The binder covers a long stretch of a metalloendopeptidase from Neopterygii, running from the first helix across exposed strand edges to a histidine-rich cleft. Every structure and binding outcome here comes from prediction, and none from measurement.

Target: MLAAFKMISDQTCILFHEYTNEMNYIEFISGTGCASYVGFQGGAQPLYFGRGCNVGNLCHELMHALGLHHEHTQPDRDQFVTIQWDNVVSGKEDNFKVKEGDTQDLPYDYDSIMHYGMYYFSSNRNPTIDSKKSGVQIGQRNHLSPLDIARLNKLYQCE

Starting minibinder, 78 residues: MKTLREKVVDRAAEKVEKAMEETGGLNLVVPIVADVVPKGQEPTKENLRKVWENKNVERSKKLEVDNPDLDGEVDLFQ

Folding the sequences together gives this model.
Amino acid sequence: MLAAFKMISDQTCILFHEYTNEMNYIEFISGTGCASYVGFQGGAQPLYFGRGCNVGNLCHELMHALGLHHEHTQPDRDQFVTIQWDNVVSGKEDNFKVKEGDTQDLPYDYDSIMHYGMYYFSSNRNPTIDSKKSGVQIGQRNHLSPLDIARLNKLYQCE
Amino acid sequence: MKTLREKVVDRAAEKVEKAMEETGGLNLVVPIVADVVPKGQEPTKENLRKVWENKNVERSKKLEVDNPDLDGEVDLFQ
């Protein structure tokens, strides 16, 4: 938990602190898996984490709560990855659709903590996402990339 | 030596970690607040900026699920 908060707070102007009587807050709820809503929802906003939800996965969900969508859904994603629709679990296709949004004048980031891995939602253990650039890896959950940090700092006007 | 900013973050994380230990990770509900404090300013109540709730970012009413490596399952609250 501490490492996930520090990954964000040490490199941005975002500070996670104890609840007292605030109207709006993130409600950490134990369960299975990792999940969050994207952006501010108002009131007590759930963030779900399970026993297998590691530090990087938790940081990924915090980035969602702070307003970041998945990198592979950026408007320019088709220049950088190929979605293998035939390999996607039936009924989960919406997770791979492009979302309307601003790239914030930042380049596509294969190293983003918000990027899906090669096999996310695979129905048959084949890749659902192939990178168009050779030699890159996708789906890391170990660190905020320089561009992840830049996106947060732009969004929250930390400078 | 930890700064005040670091101590504040440490206490927030400790709240969640302590609750996990006390409950065994079951039925845990821990509130944490995300605010803006420019680096170099002290994290006093007067210096906390409510930017998260004021950002007009693209929002989603859909719960986003991360599918970590076949090890995780999402226990959606319904």

The binder's helix lies against target Phe5, Leu15 and His17. Its first strand pairs with target backbone around Leu15 and Phe28, and its second with target Cys34 and Ser36. Each variant is made from the current lead, initially this starting design, and compared with it. Only advantageous changes are carried forward.

Val29→Ile + Pro68→Asp alters a valine resting on target Glu27 and a proline grazing target Asn57 and Tyr120. The pair is predicted to be tolerated. The isoleucine also reaches target Ile29 and the aspartate hydrogen-bonds to target Tyr120, with no net benefit.

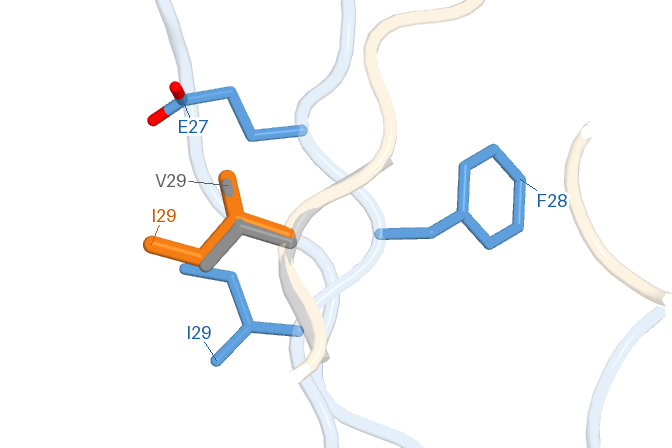
Val29→Ile beside target Glu27, Phe28 and Ile29, with the old side chain gray, the new one orange and target residues blue. These views use one predicted model apiece and draw its polar contacts as dashes; the description keeps to bonds found in a majority of the models.

Lys50→Arg + Glu53→Tyr replaces two loop residues without steady target contacts. The prediction is neutral. Neither replacement engages the target, which probably explains the indifference.

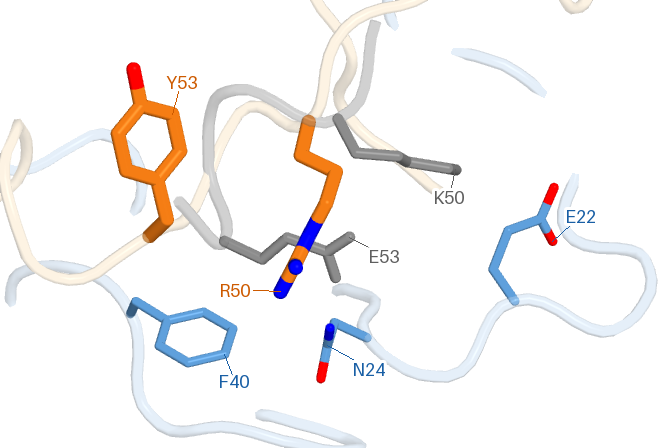
Lys50→Arg + Glu53→Tyr, with target Glu22, Asn24 and Phe40.

In Val9→Trp + Val33→Lys + Asp66→Leu, Val9 starts on target Phe5 and Leu15, Val33 on target His17, Tyr19 and Glu22, and Asp66 in a salt bridge with target Arg141. This is predicted to be damaging. Trp9 leaves target Leu15, Lys33 leaves target Tyr19, and Leu66 loses both the bridge and a hydrogen bond to target Tyr120. Any of these losses could matter.

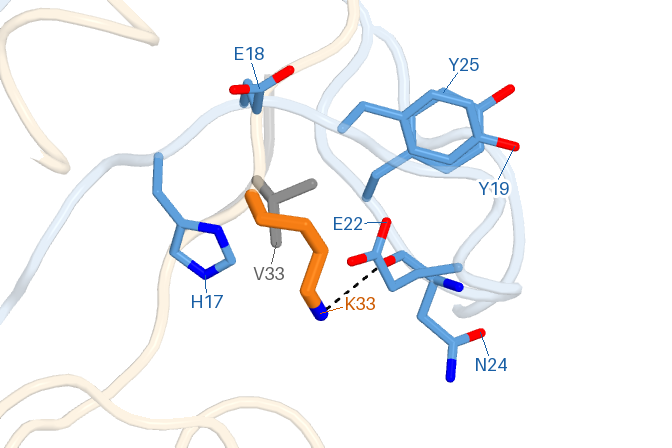
Val33→Lys among target His17, Tyr19, Glu22 and Tyr25.

Arg11→Lys + Leu28→Lys + Asp75→Glu changes an arginine salt-bridged to target Glu18, a leucine against target Ser30 and Phe49, and an unengaged aspartate. The variant is predicted to be tolerated. Lys28 loses the packing but keeps its backbone hydrogen bonds, while binder Lys15 takes over the salt bridge, perhaps compensating.

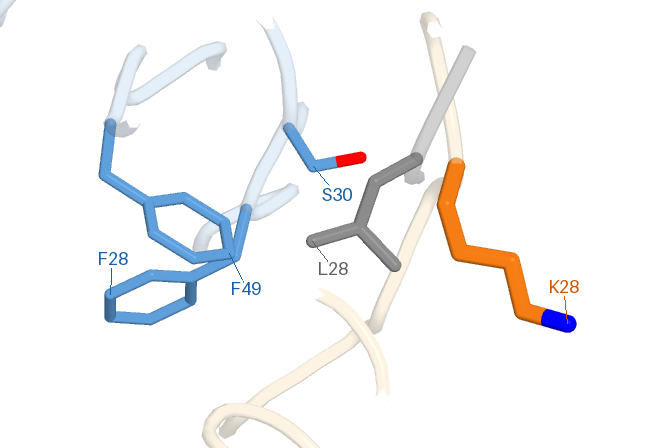
Leu28→Lys near target Phe28, Ser30 and Phe49.

Arg11→His + Val33→Trp + Glu64→Tyr involves the partner of target Glu18, the valine on target Tyr19, and a glutamate against target Val38 and His64. Severe damage is predicted. The binder cannot be placed reliably, so there are no new contacts to explain why.

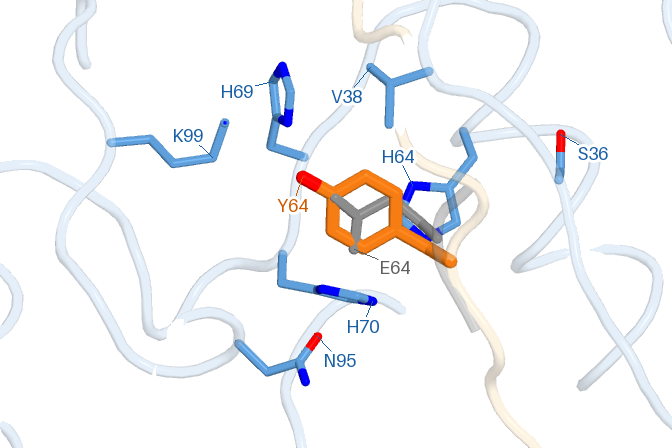
Glu64→Tyr with target Ser36, Val38, His64 and His70.

With Glu17→Lys + Val65→Ile + Glu73→Val, the outgoing Glu17 touches target Met1 and Leu2, Val65 brushes target Cys34 and Ala35, and Glu73 has no steady partner. These changes are predicted to be tolerated. Lys17 disengages and the other two make only glancing contact, suggesting that the contacts of Glu17 are dispensable.

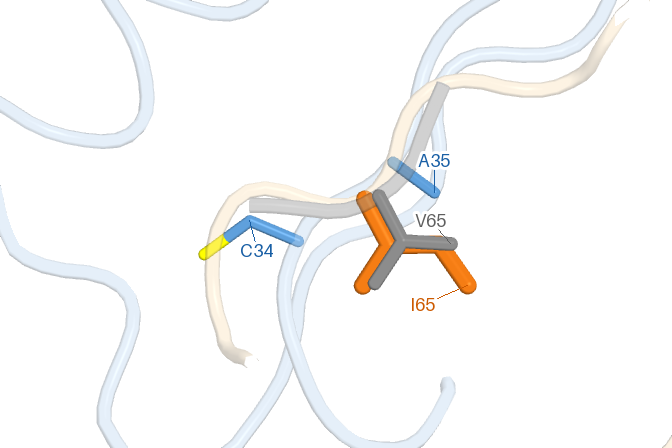
Val65→Ile beside target Cys34 and Ala35.

Ala12→Tyr + Lys15→Ala + Leu63→Tyr replaces an alanine against target Phe5 and His17, a lysine skimming target Glu18, and a leucine on target Ala35, Ser36, Tyr37 and Tyr48. It is predicted to be strongly damaging. Tyr12 trades target His17 for Glu18, Ala15 touches nothing steadily, and Tyr63 loses target Ala35. Binder Val9 also leaves target Phe5 and Leu15, so bulk at position 12 may displace the helix.

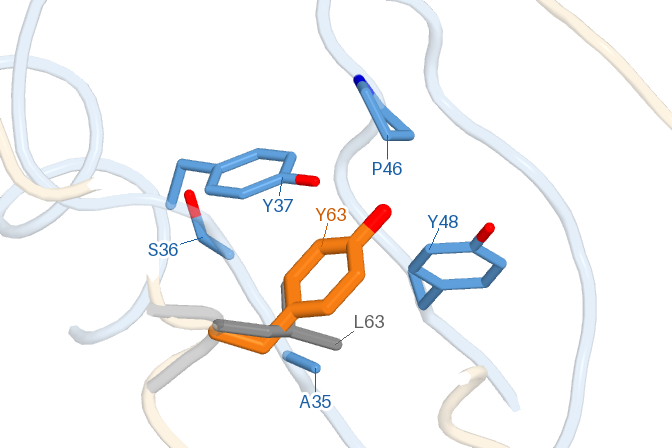
Leu63→Tyr among target Ala35, Ser36, Tyr37 and Tyr48.

Ala12→Ile + Val30→Trp changes the same alanine and a valine whose backbone pairs with target Phe28. The predicted damage is large. Trp30 keeps the pairing and Ile12 adds target Phe16 and Glu18, but binder Arg5, Val9 and Ala13 each lose a contact. Crowding beneath the helix is again plausible, although the tryptophan may contribute.

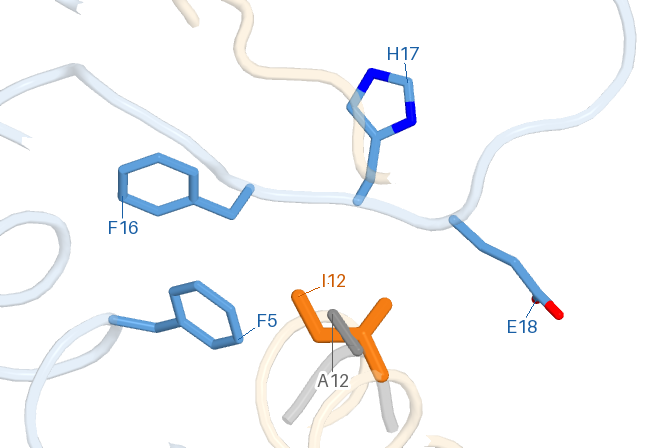
Ala12→Ile against target Phe5, Phe16, His17 and Glu18.

Leu28→Phe + Leu48→Tyr exchanges one leucine on target Ser30 and Phe49 and another just reaching target His17. This is predicted to be advantageous and becomes the current lead. Binder Phe28 keeps its backbone bonds and lies across target Phe28, Ile29 and Ser30, while Tyr48 settles on target Leu15 and His17. The rings probably cover these strand surfaces more fully, though neither change is tested alone.

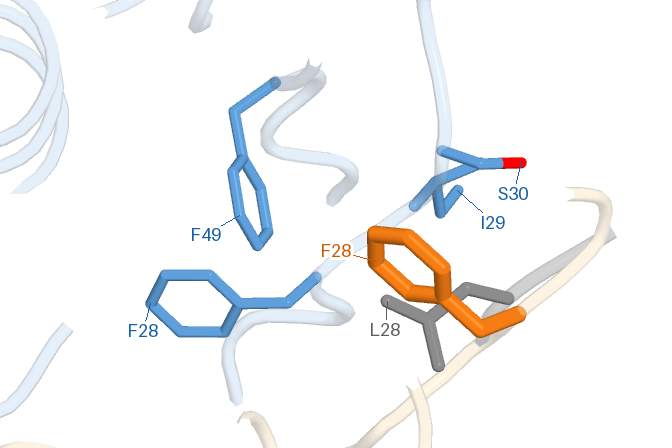
Leu28→Phe with target Phe28, Ile29, Ser30 and Phe49.

In Arg5→Tyr + Lys15→Arg + Glu58→Pro, Arg5 initially hydrogen-bonds to the backbone of target Ser9, Thr12 and Ile14, Lys15 bridges to target Glu18, and Glu58 skims several target loops. The combination is predicted to be advantageous, so all three changes join the current lead. Tyr5 trades the target Thr12 bond for packing on target Ser9, Arg15 loses the bridge, and binder Asp10 gains one to target Lys6. Pro58 meets target Leu155 and may also stiffen its own loop.

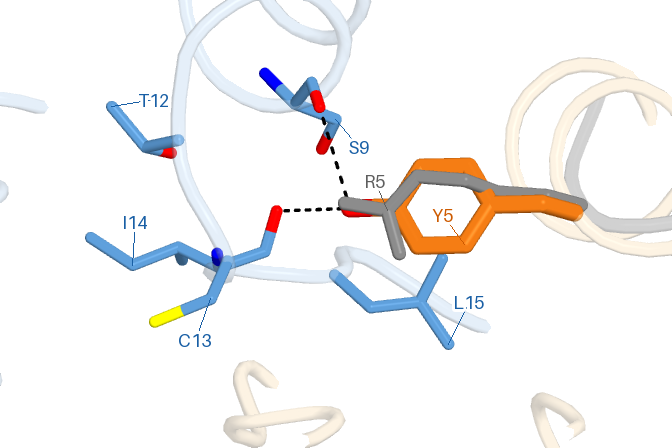
Arg5→Tyr near target Ser9, Thr12, Ile14 and Leu15.

Tyr5→Arg + Val51→Ala removes the ring from target Ser9 and Leu15 and shortens a residue on target Tyr156. The predicted result is unchanged. Arg5 recovers its bond to target Thr12 and Ala51 still reaches target Tyr156. Tyrosine at position 5 therefore seems unlikely to explain the preceding gain by itself.

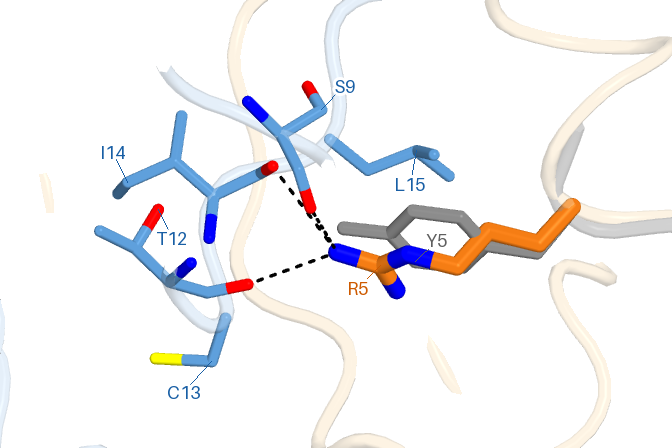
Tyr5→Arg beside target Ser9, Thr12, Ile14 and Leu15.

Ser60→Ile + Leu63→His + Pro68→Tyr alters a serine whose backbone bonds to target Val38 and Gln41, the leucine on target Tyr37 and Tyr48, and a proline now on target Tyr120 and Phe121. Together they are predicted to be damaging. Ile60 touches target Val38 without those bonds, and His63 and Tyr68 lose steady contact, which suggests the loops flanking the second strand loosen.

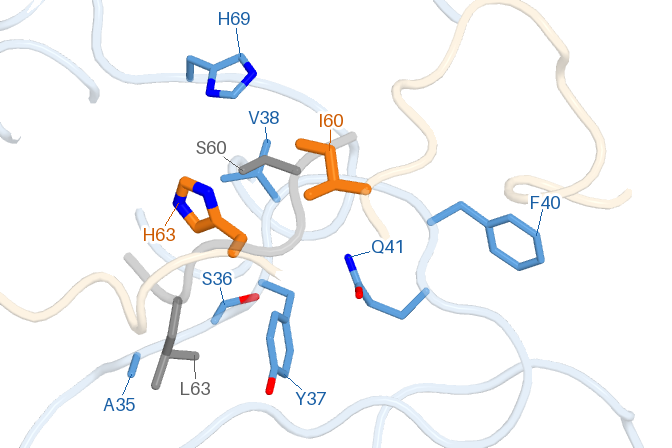
Ser60→Ile + Leu63→His with target Ala35, Tyr37, Val38 and Gln41.

Val9→Ile + Val33→Tyr enlarges one valine on target Phe5, Lys6, Ser9 and Leu15 and another on target His17, Tyr19 and Glu22. This is predicted to be severely damaging. Ile9 exchanges target Ser9 and Leu15 for Leu2, and Tyr33 exchanges target Tyr19 for Asn24 and Tyr25. Trp9 and Lys33 shift similarly, so one or both sites may need a compact side chain.

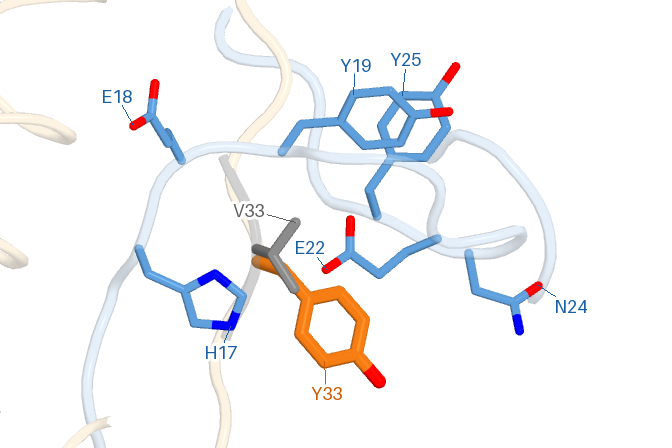
Val33→Tyr among target His17, Tyr19, Asn24 and Tyr25.

Tyr5→Arg + Val36→Ala replaces the tyrosine on target Ser9 and Leu15 and a valine against target Cys13 and Tyr156. Damage is predicted. Arg5 bonds as before, but Ala36 scarcely reaches the target. Since Arg5 is tolerated in another variant, lost hydrophobic packing at position 36 is the likelier cause.

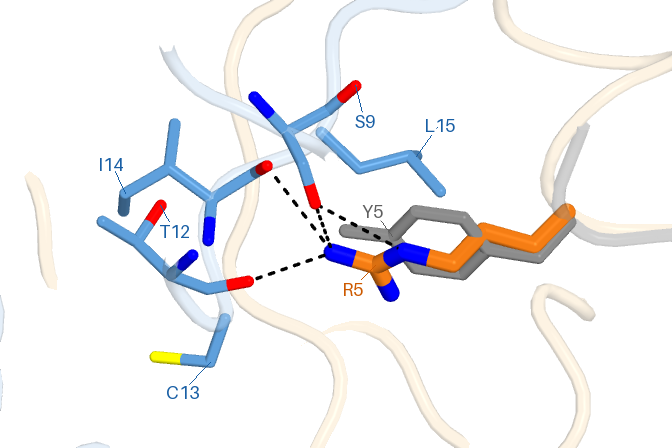
Tyr5→Arg with target Ser9, Thr12, Cys13 and Leu15.

Asp35→Ser + Arg59→Tyr + Leu63→Arg changes the respective partners of target His17, of target Gly39 and Phe40, and of the patch around target Tyr37. The set is predicted to be damaging. Ser35 keeps its hydrogen bonds but no longer packs against target His17, while the other two keep their partners. The contacts explain little, though a charge on the largely nonpolar patch may be costly.

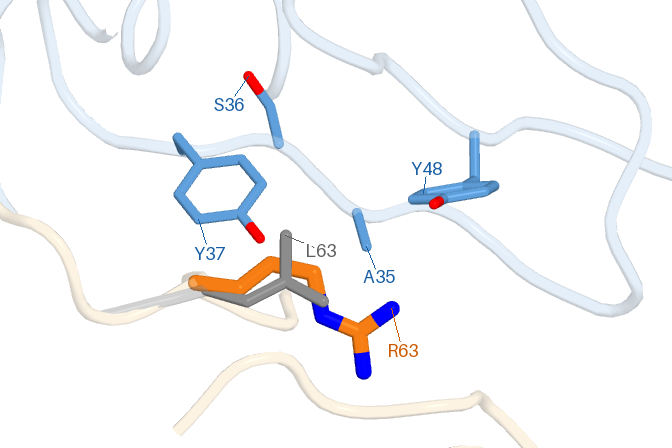
Leu63→Arg against target Ala35, Ser36, Tyr37 and Tyr48.

Glu14→Ile + Asp35→Met + Val36→Thr affects a glutamate grazing target Leu2, the aspartate bonded to target His17, and the valine on target Cys13 and Tyr156. Heavy damage is predicted. Ile14 has no steady contact, Met35 loses the side-chain hydrogen bond, and Thr36 brings a hydroxyl to the same nonpolar partners. Swapping polarity at these two strand positions probably suits the surface poorly.

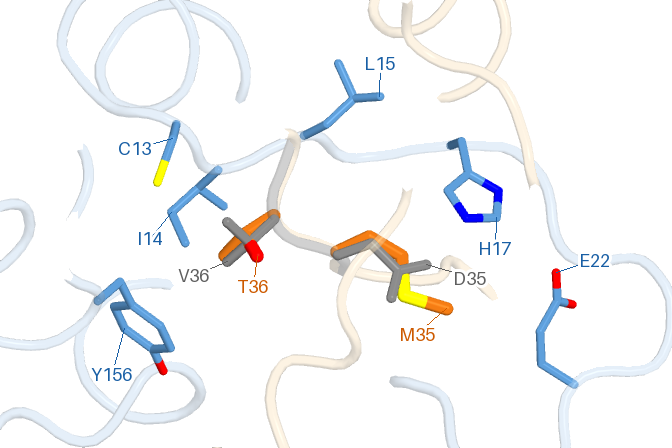
Asp35→Met + Val36→Thr near target Cys13, Leu15, His17 and Tyr156.

Glu14→Lys + Leu26→Ala + Val51→Leu replaces residues lightly touching target Leu2 and Ser30, along with the valine on target Tyr156. It is predicted to be strongly damaging. Lys14 is unengaged, Ala26 stays marginal, and Leu51 adds target Leu66. The helix loses contacts, including its bridge to target Lys6, but these shifts do not clearly explain so large an effect.

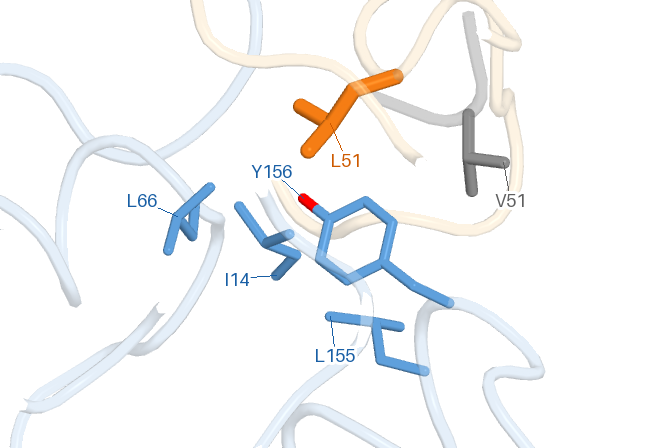
Val51→Leu among target Ile14, Leu66, Leu155 and Tyr156.

The best design carries Arg5→Tyr + Lys15→Arg + Leu28→Phe + Leu48→Tyr + Glu58→Pro. Together these changes are predicted to be highly advantageous over the start, and the interface is modelled with confidence.

Final design: MKTLYEKVVDRAAERVEKAMEETGGLNFVVPIVADVVPKGQEPTKENYRKVWENKNVPRSKKLEVDNPDLDGEVDLFQ

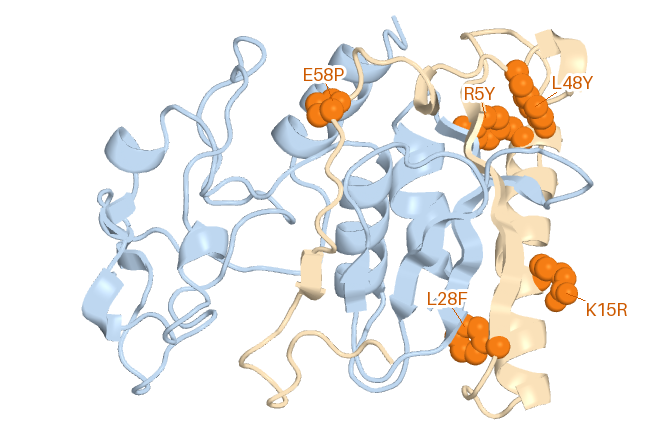
The final complex, with the target pale blue, the binder pale orange and side chains that differ from the start as orange spheres.

The predictions favor a binder whose backbone pairs with the target's strand edges through positions 28 to 37, 64 and 66. On that frame they favor aromatic rings at binder positions 28 and 48, taken together, over target Phe28 and Ile29 and over target Leu15 and His17. Binder Tyr5, Arg15 and Pro58 help as a group, though position 5 also appears to accept arginine.

Elsewhere the evidence, all from combined changes, favors keeping the original fit. That means compact binder Val9 and Ala12 against target Phe5, Val33 against target Tyr19, and nonpolar Val36 and Leu63 against target Tyr156 and Tyr48, respectively. Binder Asp35 and Asp66 supply polar partners for target His17 and Arg141. The changes to avoid are extra bulk at binder positions 9, 12 and 33, a smaller or more polar residue at 36, polar or charged groups at 63, and loss of either aspartate.